Side-chain changes in a minibinder against menaquinone-dependent protoporphyrinogen IX dehydrogenase

The target, menaquinone-dependent protoporphyrinogen IX dehydrogenase from Gammaproteobacteria: MIKTLALFSSVDGQTRTICQRIGEHIKSDHDVTLIDIHRVTSVDLADYEKVILGGSVRYGKHQPDFEYFLIEQSTSLSTKKTLLFSVNATARKANKCSPSNNPYFIKLKHKTGVHADIEAVFAGKLNNSFFDRLMIKLIFKMSGEQIGDSEIEFTDWDQVDRIADAFQQL

The starting design, a 70-residue minibinder: MLTRAERFRLKLRLVVRLFRLYAEFRRIEAQIKAAEGDEARRAELKARRAAVHAQKNETLNRYEEESKKQ

The predicted pose of the binder on its target:
Amino acid sequence: MIKTLALFSSVDGQTRTICQRIGEHIKSDHDVTLIDIHRVTSVDLADYEKVILGGSVRYGKHQPDFEYFLIEQSTSLSTKKTLLFSVNATARKANKCSPSNNPYFIKLKHKTGVHADIEAVFAGKLNNSFFDRLMIKLIFKMSGEQIGDSEIEFTDWDQVDRIADAFQQL
Amino acid sequence: MLTRAERFRLKLRLVVRLFRLYAEFRRIEAQIKAAEGDEARRAELKARRAAVHAQKNETLNRYEEESKKQ
Repeated sequence: MIKTLALFSSVDGQTRTICQRIGEHIKSDHDVTLIDIHRVTSVDLADYEKVILGGSVRYGKHQPDFEYFLIEQSTSLSTKKTLLFSVNATARKANKCSPSNNPYFIKLKHKTGVHADIEAVFAGKLNNSFFDRLMIKLIFKMSGEQIGDSEIEFTDWDQVDRIADAFQQL
Repeated sequence: MLTRAERFRLKLRLVVRLFRLYAEFRRIEAQIKAAEGDEARRAELKARRAAVHAQKNETLNRYEEESKKQ
């Protein structure tokens, strides 16, 4: 079993869910430990052969604790087999859906100096507050469905599985 | 150029369409899980899922475009 760390910074839970999906996908030959960067004071990379690093964008930026970890550990990470991914809303757009053209991912790499073996950008999810409140109320009233607390996922799970396959073969 | 009322109705239709597409997306996901072992069926379902995913993205993009005009 290959010792693997999945370290994530998740605000609405989608980055955590993506890491969980990748871990489940590779569990036959990888021993995956999931760590929320916001819930620990330190992470020791010495015991891990492979590292998954996932961050999400809020207010135009990745979370500071995630960026600080990447900056601080960039040399140690360069000795590991790595996946770096970002979850952000622009990833659903055709001209921003890759690591080479997603502005938030490009900024993350420049800020942190991390050069992962596999890079990815994923779309996340939206809650109903994104839409006009009156429209949501009208839809709920007309349909009778409980969509007021529903979320719409824009994550391409086929893409997530393909990235997991690639990471498994590192 | 659309009136304010016409734009609201257009945006409402886009939101309704988006929720319907997402419901269809989830149904296809369940069908893929139920078709374990049938690779031809899974491939067909995955192609449909990709098409629905693209339609969700396009629908949200149209909603955002119309929202900028208000």

The site was a hydrophobic surface bordered by charges. The binder's first helix lay across target Phe131, Met135, Ile139 and Ile152. Its second helix covered target Phe130 and Phe154, reaching Asp158 at one end and Arg92 and Lys93 at the other. All structures and effects on binding described here were computed predictions, not measurements.

Trial 1 changed Asn61 to Asp in the binder's second helix, and the modelled interaction got stronger. Asn61 had only grazed target Arg92 and Lys93, whereas Asp61 formed salt bridges with them, and binder Asn57 gained a hydrogen bond to Arg92. A negative charge with no added bulk probably suited this basic patch. The variant became the baseline.

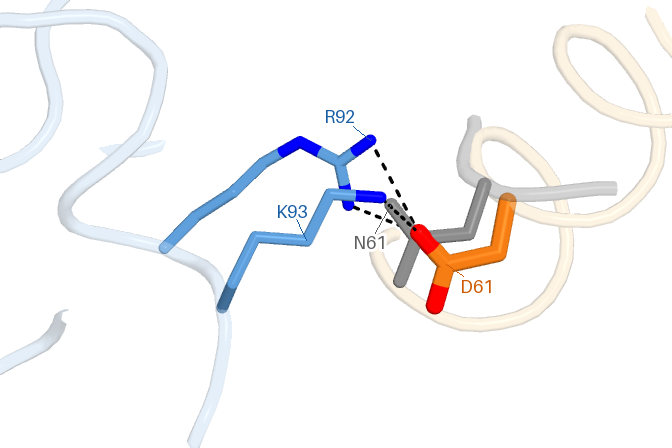
Asn61 to Asp beside target Arg92 and Lys93, with the old side chain gray, the new one orange and target residues blue. The close-ups each come from a single predicted structure, whose polar contacts are dashed; the text goes by what most predictions agree on, which may be fewer bonds.

In trial 2, Glu64 to Pro in the second helix made the modelled interaction far weaker. The glutamate had paired with target Arg92 and Lys93 and rested against Phe130, while proline made no lasting contact. Binder Phe8, Leu18 and Tyr63 also lost contacts. Besides removing a charge, proline may have distorted the helix. Glu64 stayed.

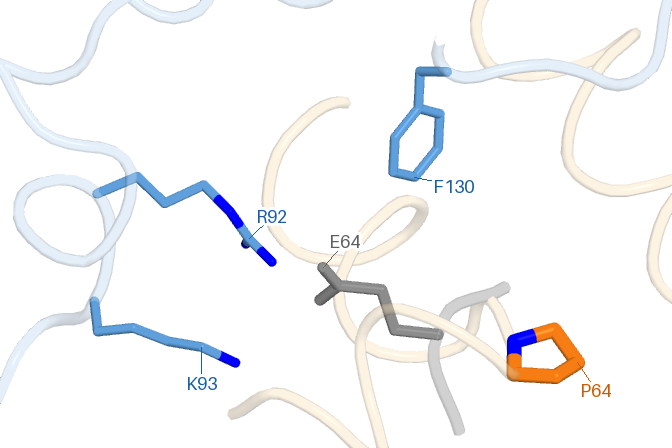
Glu64 to Pro, with target Arg92, Lys93 and Phe130.

Trial 3 changed Leu18 to Gln in the first helix. The modelled interaction became much weaker, and the change was dropped. Leu18 had sat among target Phe131, Ile152 and Phe154, but the variant could not be placed reliably on the target. Burying a polar amide among those hydrophobic side chains was probably costly.

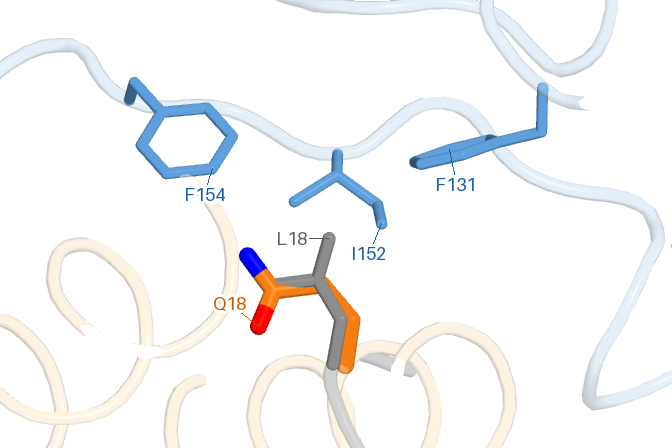
Leu18 to Gln, laid onto the earlier design's pose, with target Phe131, Ile152 and Phe154.

Glu29 to Trp, in the first helix, weakened the modelled interaction in trial 4. Glu29 had just brushed target Trp157, and the larger tryptophan lay against both Trp157 and Arg21. The added contact did not explain the decline, and the baseline was retained.

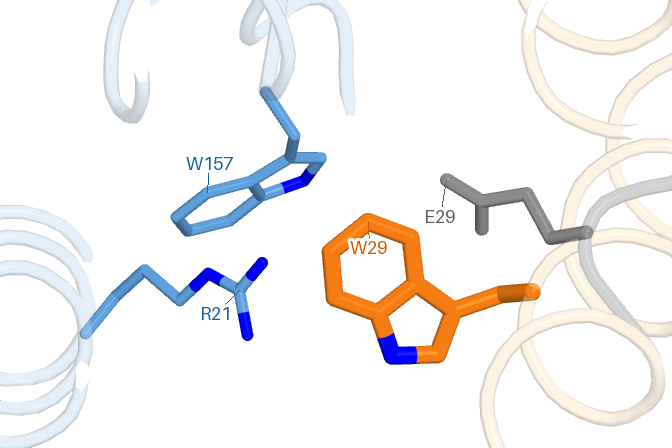
Glu29 to Trp, near target Arg21 and Trp157.

Trial 5 tried Glu29 to Arg, which left the modelled interaction about the same. In place of the glutamate's marginal contact, arginine leaned on target Trp157 and formed a salt bridge with Glu153. An ion pair at the interface edge may have gained little over contact with water. Glu29 was kept.

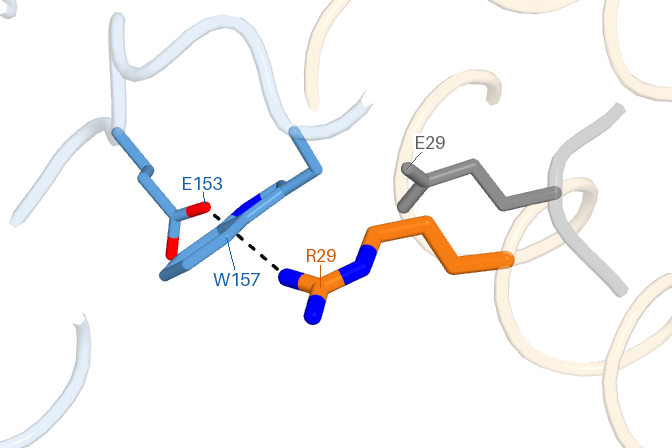
Glu29 to Arg, near target Glu153 and Trp157.

With Arg49 to His in the second helix, trial 6 gave a far weaker modelled interaction. Arg49 had made a salt bridge with target Asp158, and the variant had no dependable binding arrangement. Histidine, shorter and mostly uncharged, probably could not maintain that pairing. The baseline kept its arginine.

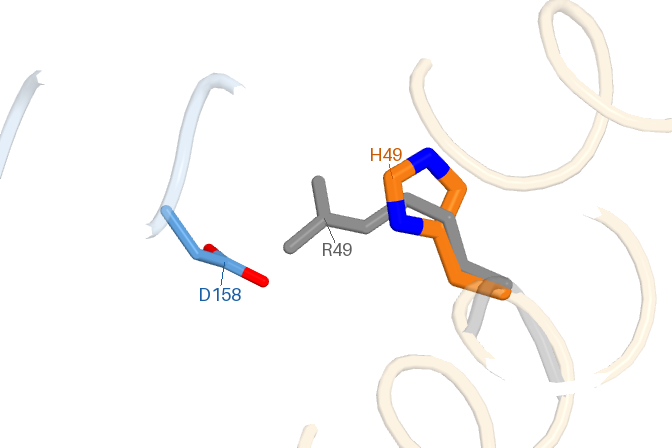
Arg49 to His, superimposed on the earlier design's pose, with target Asp158.

Trial 7 combined Phe19 to Val in the first helix with Tyr63 to Leu in the second, and the modelled interaction weakened sharply. Phe19 had touched target Ile136, Ile147 and Ile152, while Tyr63 had met Phe130 and Phe131 and hydrogen-bonded to the Asp132 backbone. The variant's position was uncertain. Removing both rings may have left gaps, but their effects could not be separated, and neither change was kept.

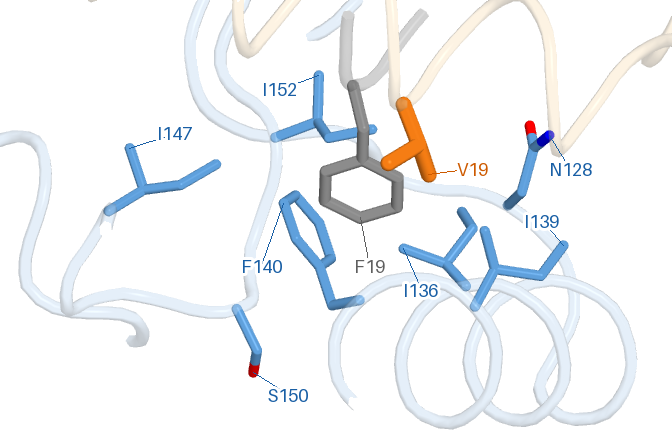
Phe19 to Val, among target residues including Ile136, Ile139, Ile147 and Ile152.

Trial 8 changed Val15 to Glu in the first helix and made the modelled interaction much weaker. Valine had nestled against target Phe131 and Ile139; with glutamate, no convincing complex emerged. The likely cause was a charge pressed against a nonpolar surface. Val15 remained.

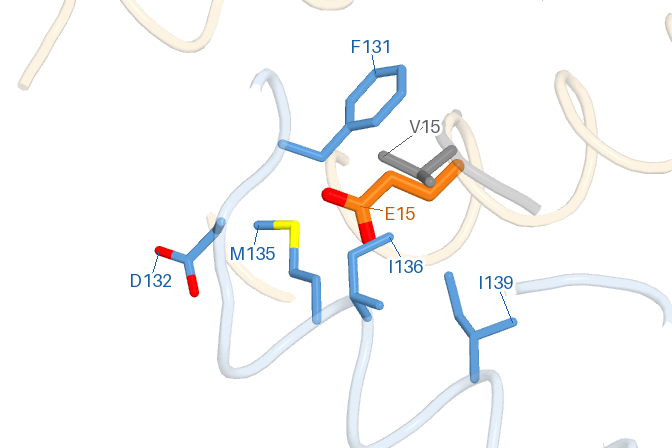
Val15 to Glu, laid onto the earlier design's pose, with target Phe131, Asp132, Met135, Ile136 and Ile139.

Lys11 to Met, in the first helix, made no appreciable difference to the modelled interaction in trial 9. Either side chain touched target Met135, suggesting that the hydrocarbon part of lysine already supplied what methionine offered. The change was not adopted.

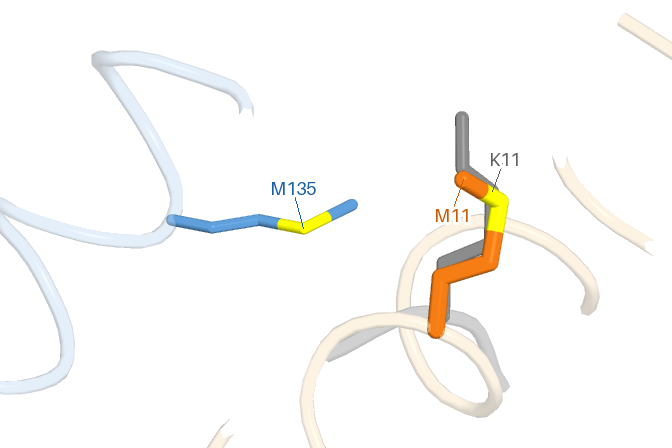
Lys11 to Met, beside target Met135.

In trial 10, Leu60 to Gln in the second helix greatly weakened the modelled interaction. Leu60 had been surrounded by target Arg92, Leu126, Phe130 and Phe154, and the variant could not be positioned with confidence. As at binder position 18, an amide seemed a poor substitute in a largely hydrophobic pocket. Leucine was retained.

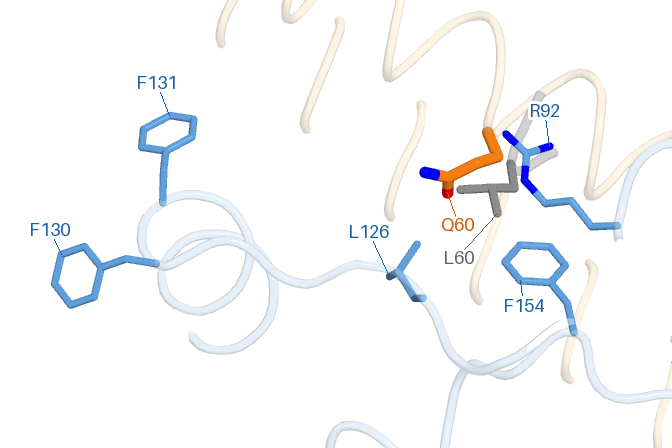
Leu60 to Gln, with target Arg92, Leu126, Phe130, Phe131 and Phe154.

Trial 11 paired Tyr22 to His in the first helix with Asp61 to His in the second. The modelled interaction was far weaker, and both were discarded. His22 preserved the tyrosine's contacts with target Ile152 and Glu153, but His61 lost the salt bridges to Arg92 and Lys93. Binder His53, Asn57 and Glu64 also lost their links to target Phe154, Arg92 and Lys93, respectively. This suggested disruption at the basic patch, although neither change was tested alone.

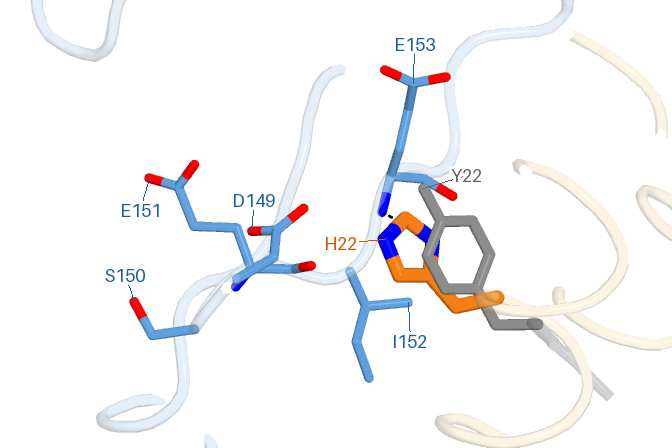
Tyr22 to His, alongside target Asp149 through Glu153.

Trial 12 changed Phe25 to Tyr in the first helix, giving a stronger modelled interaction. Phenylalanine had made no consistent contact with the target, whereas tyrosine settled against Trp157. The hydroxyl may have helped the ring sit at this partly polar edge. Tyr25 joined Asp61 in the baseline.

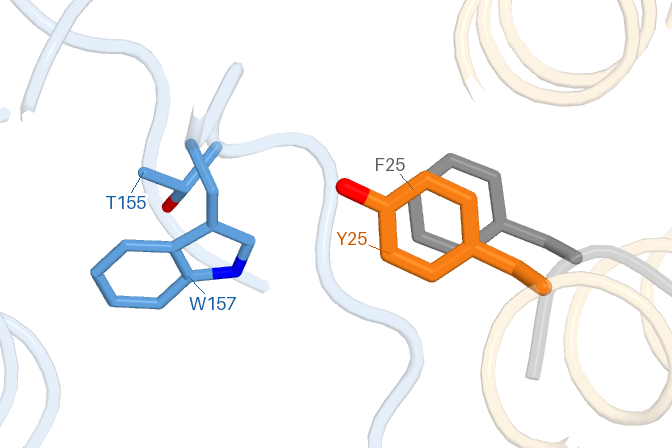
Phe25 to Tyr, near target Thr155 and Trp157.

In trial 13, Tyr22 to Asn strengthened the modelled interaction and was carried forward. The tyrosine had lain against target Ile152 and Glu153. Asparagine still touched Ile152 and added hydrogen bonds to the backbone of Glu151 and Glu153. Binder Tyr25 gained contact with target Glu153 and a hydrogen bond to the Thr155 backbone, and binder Arg26 paired with target Asp149, though binder Leu18 lost touch with target Phe154. The small amide probably fitted this stretch of backbone more closely than the bulky ring had.

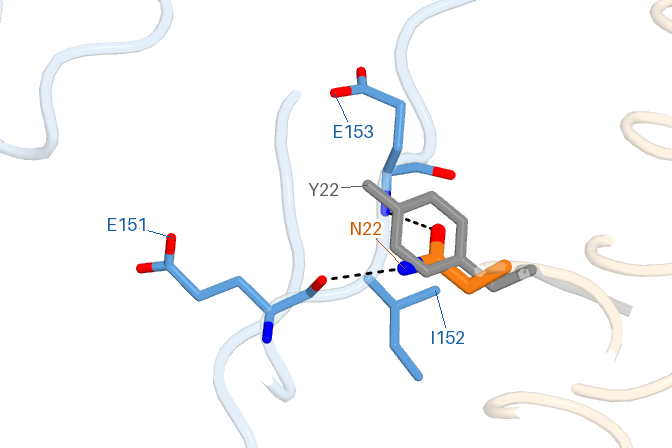
Tyr22 to Asn, with target Glu151, Ile152 and Glu153.

Trial 14 tested Phe19 to Leu, and the modelled interaction held roughly level. Leucine preserved the contacts with target Ile139, Ile147 and Ile152 but no longer reached Ile136. This aliphatic cluster apparently did not require an aromatic partner. The baseline was left as it was.

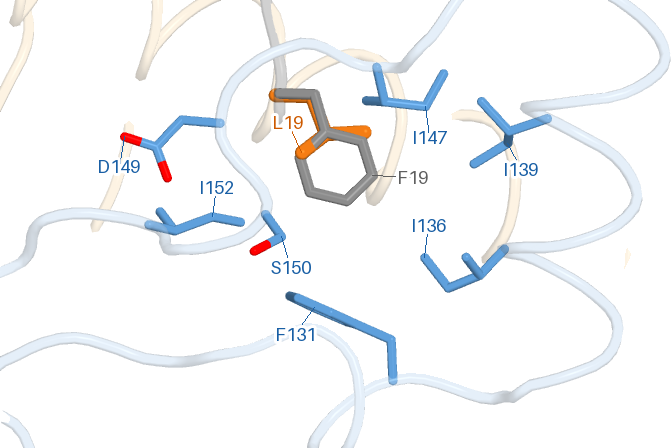
Phe19 to Leu, among target residues including Ile136, Ile139, Ile147 and Ile152.

After Leu12 to Met in the first helix, in trial 15, the modelled interaction was essentially unchanged. Methionine touched target Met135 and Ile139, as leucine had, and also reached Leu138, while binder Val15 picked up target Met135. The cost of ordering a more flexible side chain may have offset these gains. Leu12 stayed.

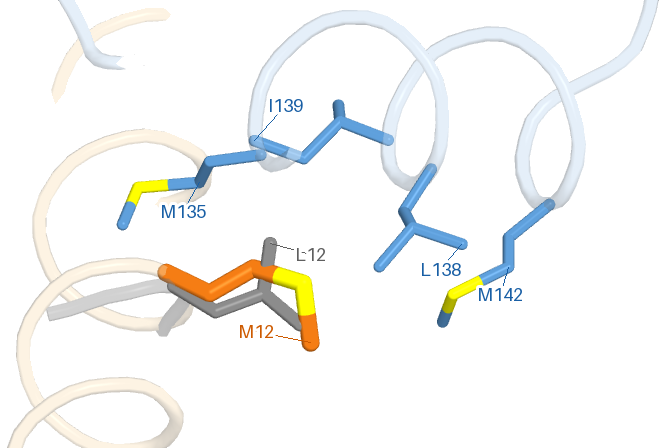
Leu12 to Met, with target Met135, Leu138, Ile139 and Met142.

Trial 16 changed Tyr25 to Ile, and the modelled interaction got weaker. Isoleucine lost the tyrosine's contacts with target Glu153 and Trp157 and its hydrogen bond to the Thr155 backbone. Binder Glu29 also lost a salt bridge with target Arg21, and binder Glu64 its contact with target Phe130. The position seemed to benefit from tyrosine's reach and hydroxyl, and Tyr25 was kept.

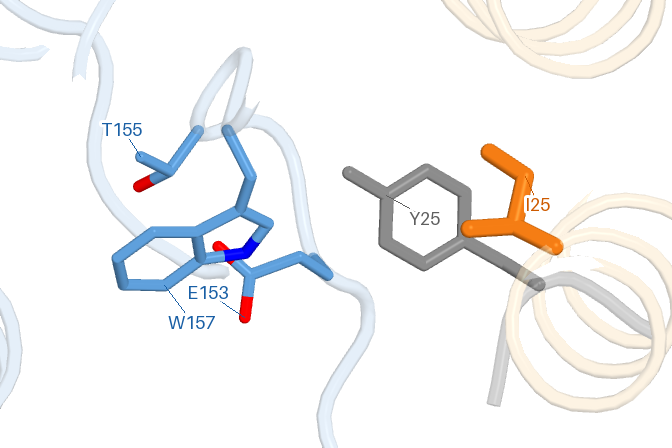
Tyr25 to Ile, near target Glu153, Thr155 and Trp157.

Tyr63 to Val, in trial 17, left the modelled interaction about where it had been. Tyrosine had rested on target Phe130 and Phe131, while valine made no persistent contact. Binder Val15 and Phe19 gained contacts with target Met135 and Phe131, respectively, as binder Leu12 and Glu64 lost theirs with Met135 and Phe130. This rearrangement may have compensated for the missing ring. The change was not carried forward.

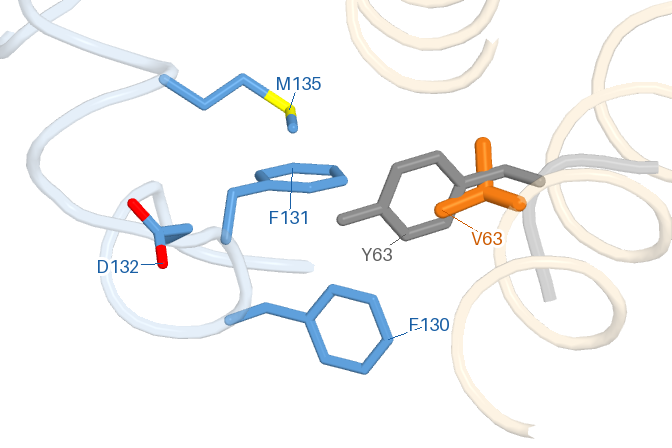
Tyr63 to Val, with target Phe130, Phe131, Asp132 and Met135.

Trial 18 combined Phe19 to Leu in the first helix with His53 to Leu in the second. The modelled interaction got stronger, and both were kept. Leu19 again touched target Ile139, Ile147 and Ile152 without reaching Ile136, and Leu53 met target Phe154 and Asp156 just as histidine had. Because Leu19 alone had been neutral on the same baseline, the gain pointed to Leu53, at least in this combination. The contacts did not show why, though leucine may have been a better nonpolar partner for Phe154.

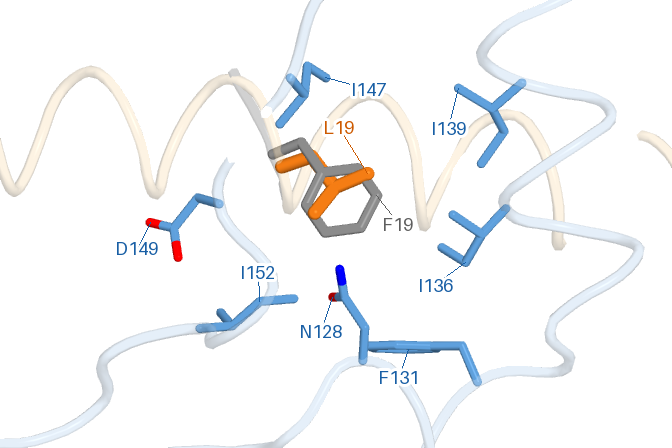
Phe19 to Leu, with target residues including Phe131, Ile136, Ile139, Ile147 and Ile152.

The design from trial 18 was the best overall, with a far stronger modelled interaction than the starting design and a confidently predicted interface. It carried Phe19 to Leu, Tyr22 to Asn, Phe25 to Tyr, His53 to Leu and Asn61 to Asp.

Its sequence: MLTRAERFRLKLRLVVRLLRLNAEYRRIEAQIKAAEGDEARRAELKARRAAVLAQKNETLDRYEEESKKQ

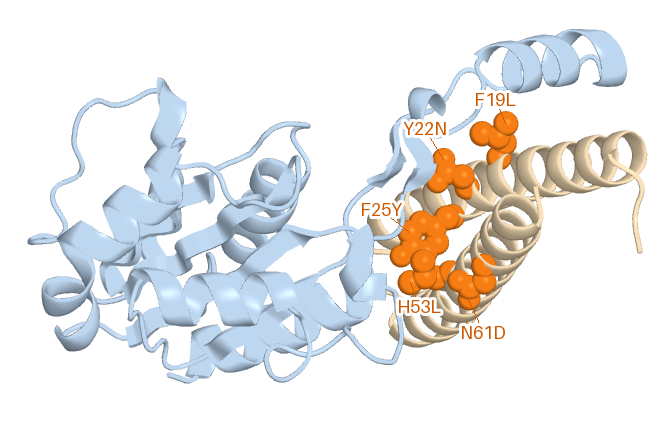
The whole final complex, with the target pale blue, the binder pale orange and side chains that differ from the start as orange spheres.

Against this target, the predictions favored a hydrophobic center with matched charges around it. Binder Val15, Leu18 and Leu60 carried that center, against target Phe130, Phe131, Ile139 and Phe154. Binder position 19 accepted Phe or Leu beside the target's isoleucines, and Leu was preferred to His at 53 alongside Leu19. Around the center, the predictions favored acidic residues at binder positions 61 and 64, facing target Arg92 and Lys93, and Arg at 49, facing Asp158. Along target Glu151 to Thr155, they favored side chains able to hydrogen-bond to the backbone, namely a small Asn at binder position 22 and a long, aromatic Tyr at 25.

The predictions argued against Glu at binder position 15, Gln at 18 or 60, His at 49, Pro at 64, Ile at 25 and Trp at 29. Met at 11 or 12, Arg at 29 and Val at 63 were tolerated without benefit. Extra contact alone did not reliably strengthen the modelled interaction; what appeared to matter was matching each side chain to the nonpolar surface, charge or backbone it faced.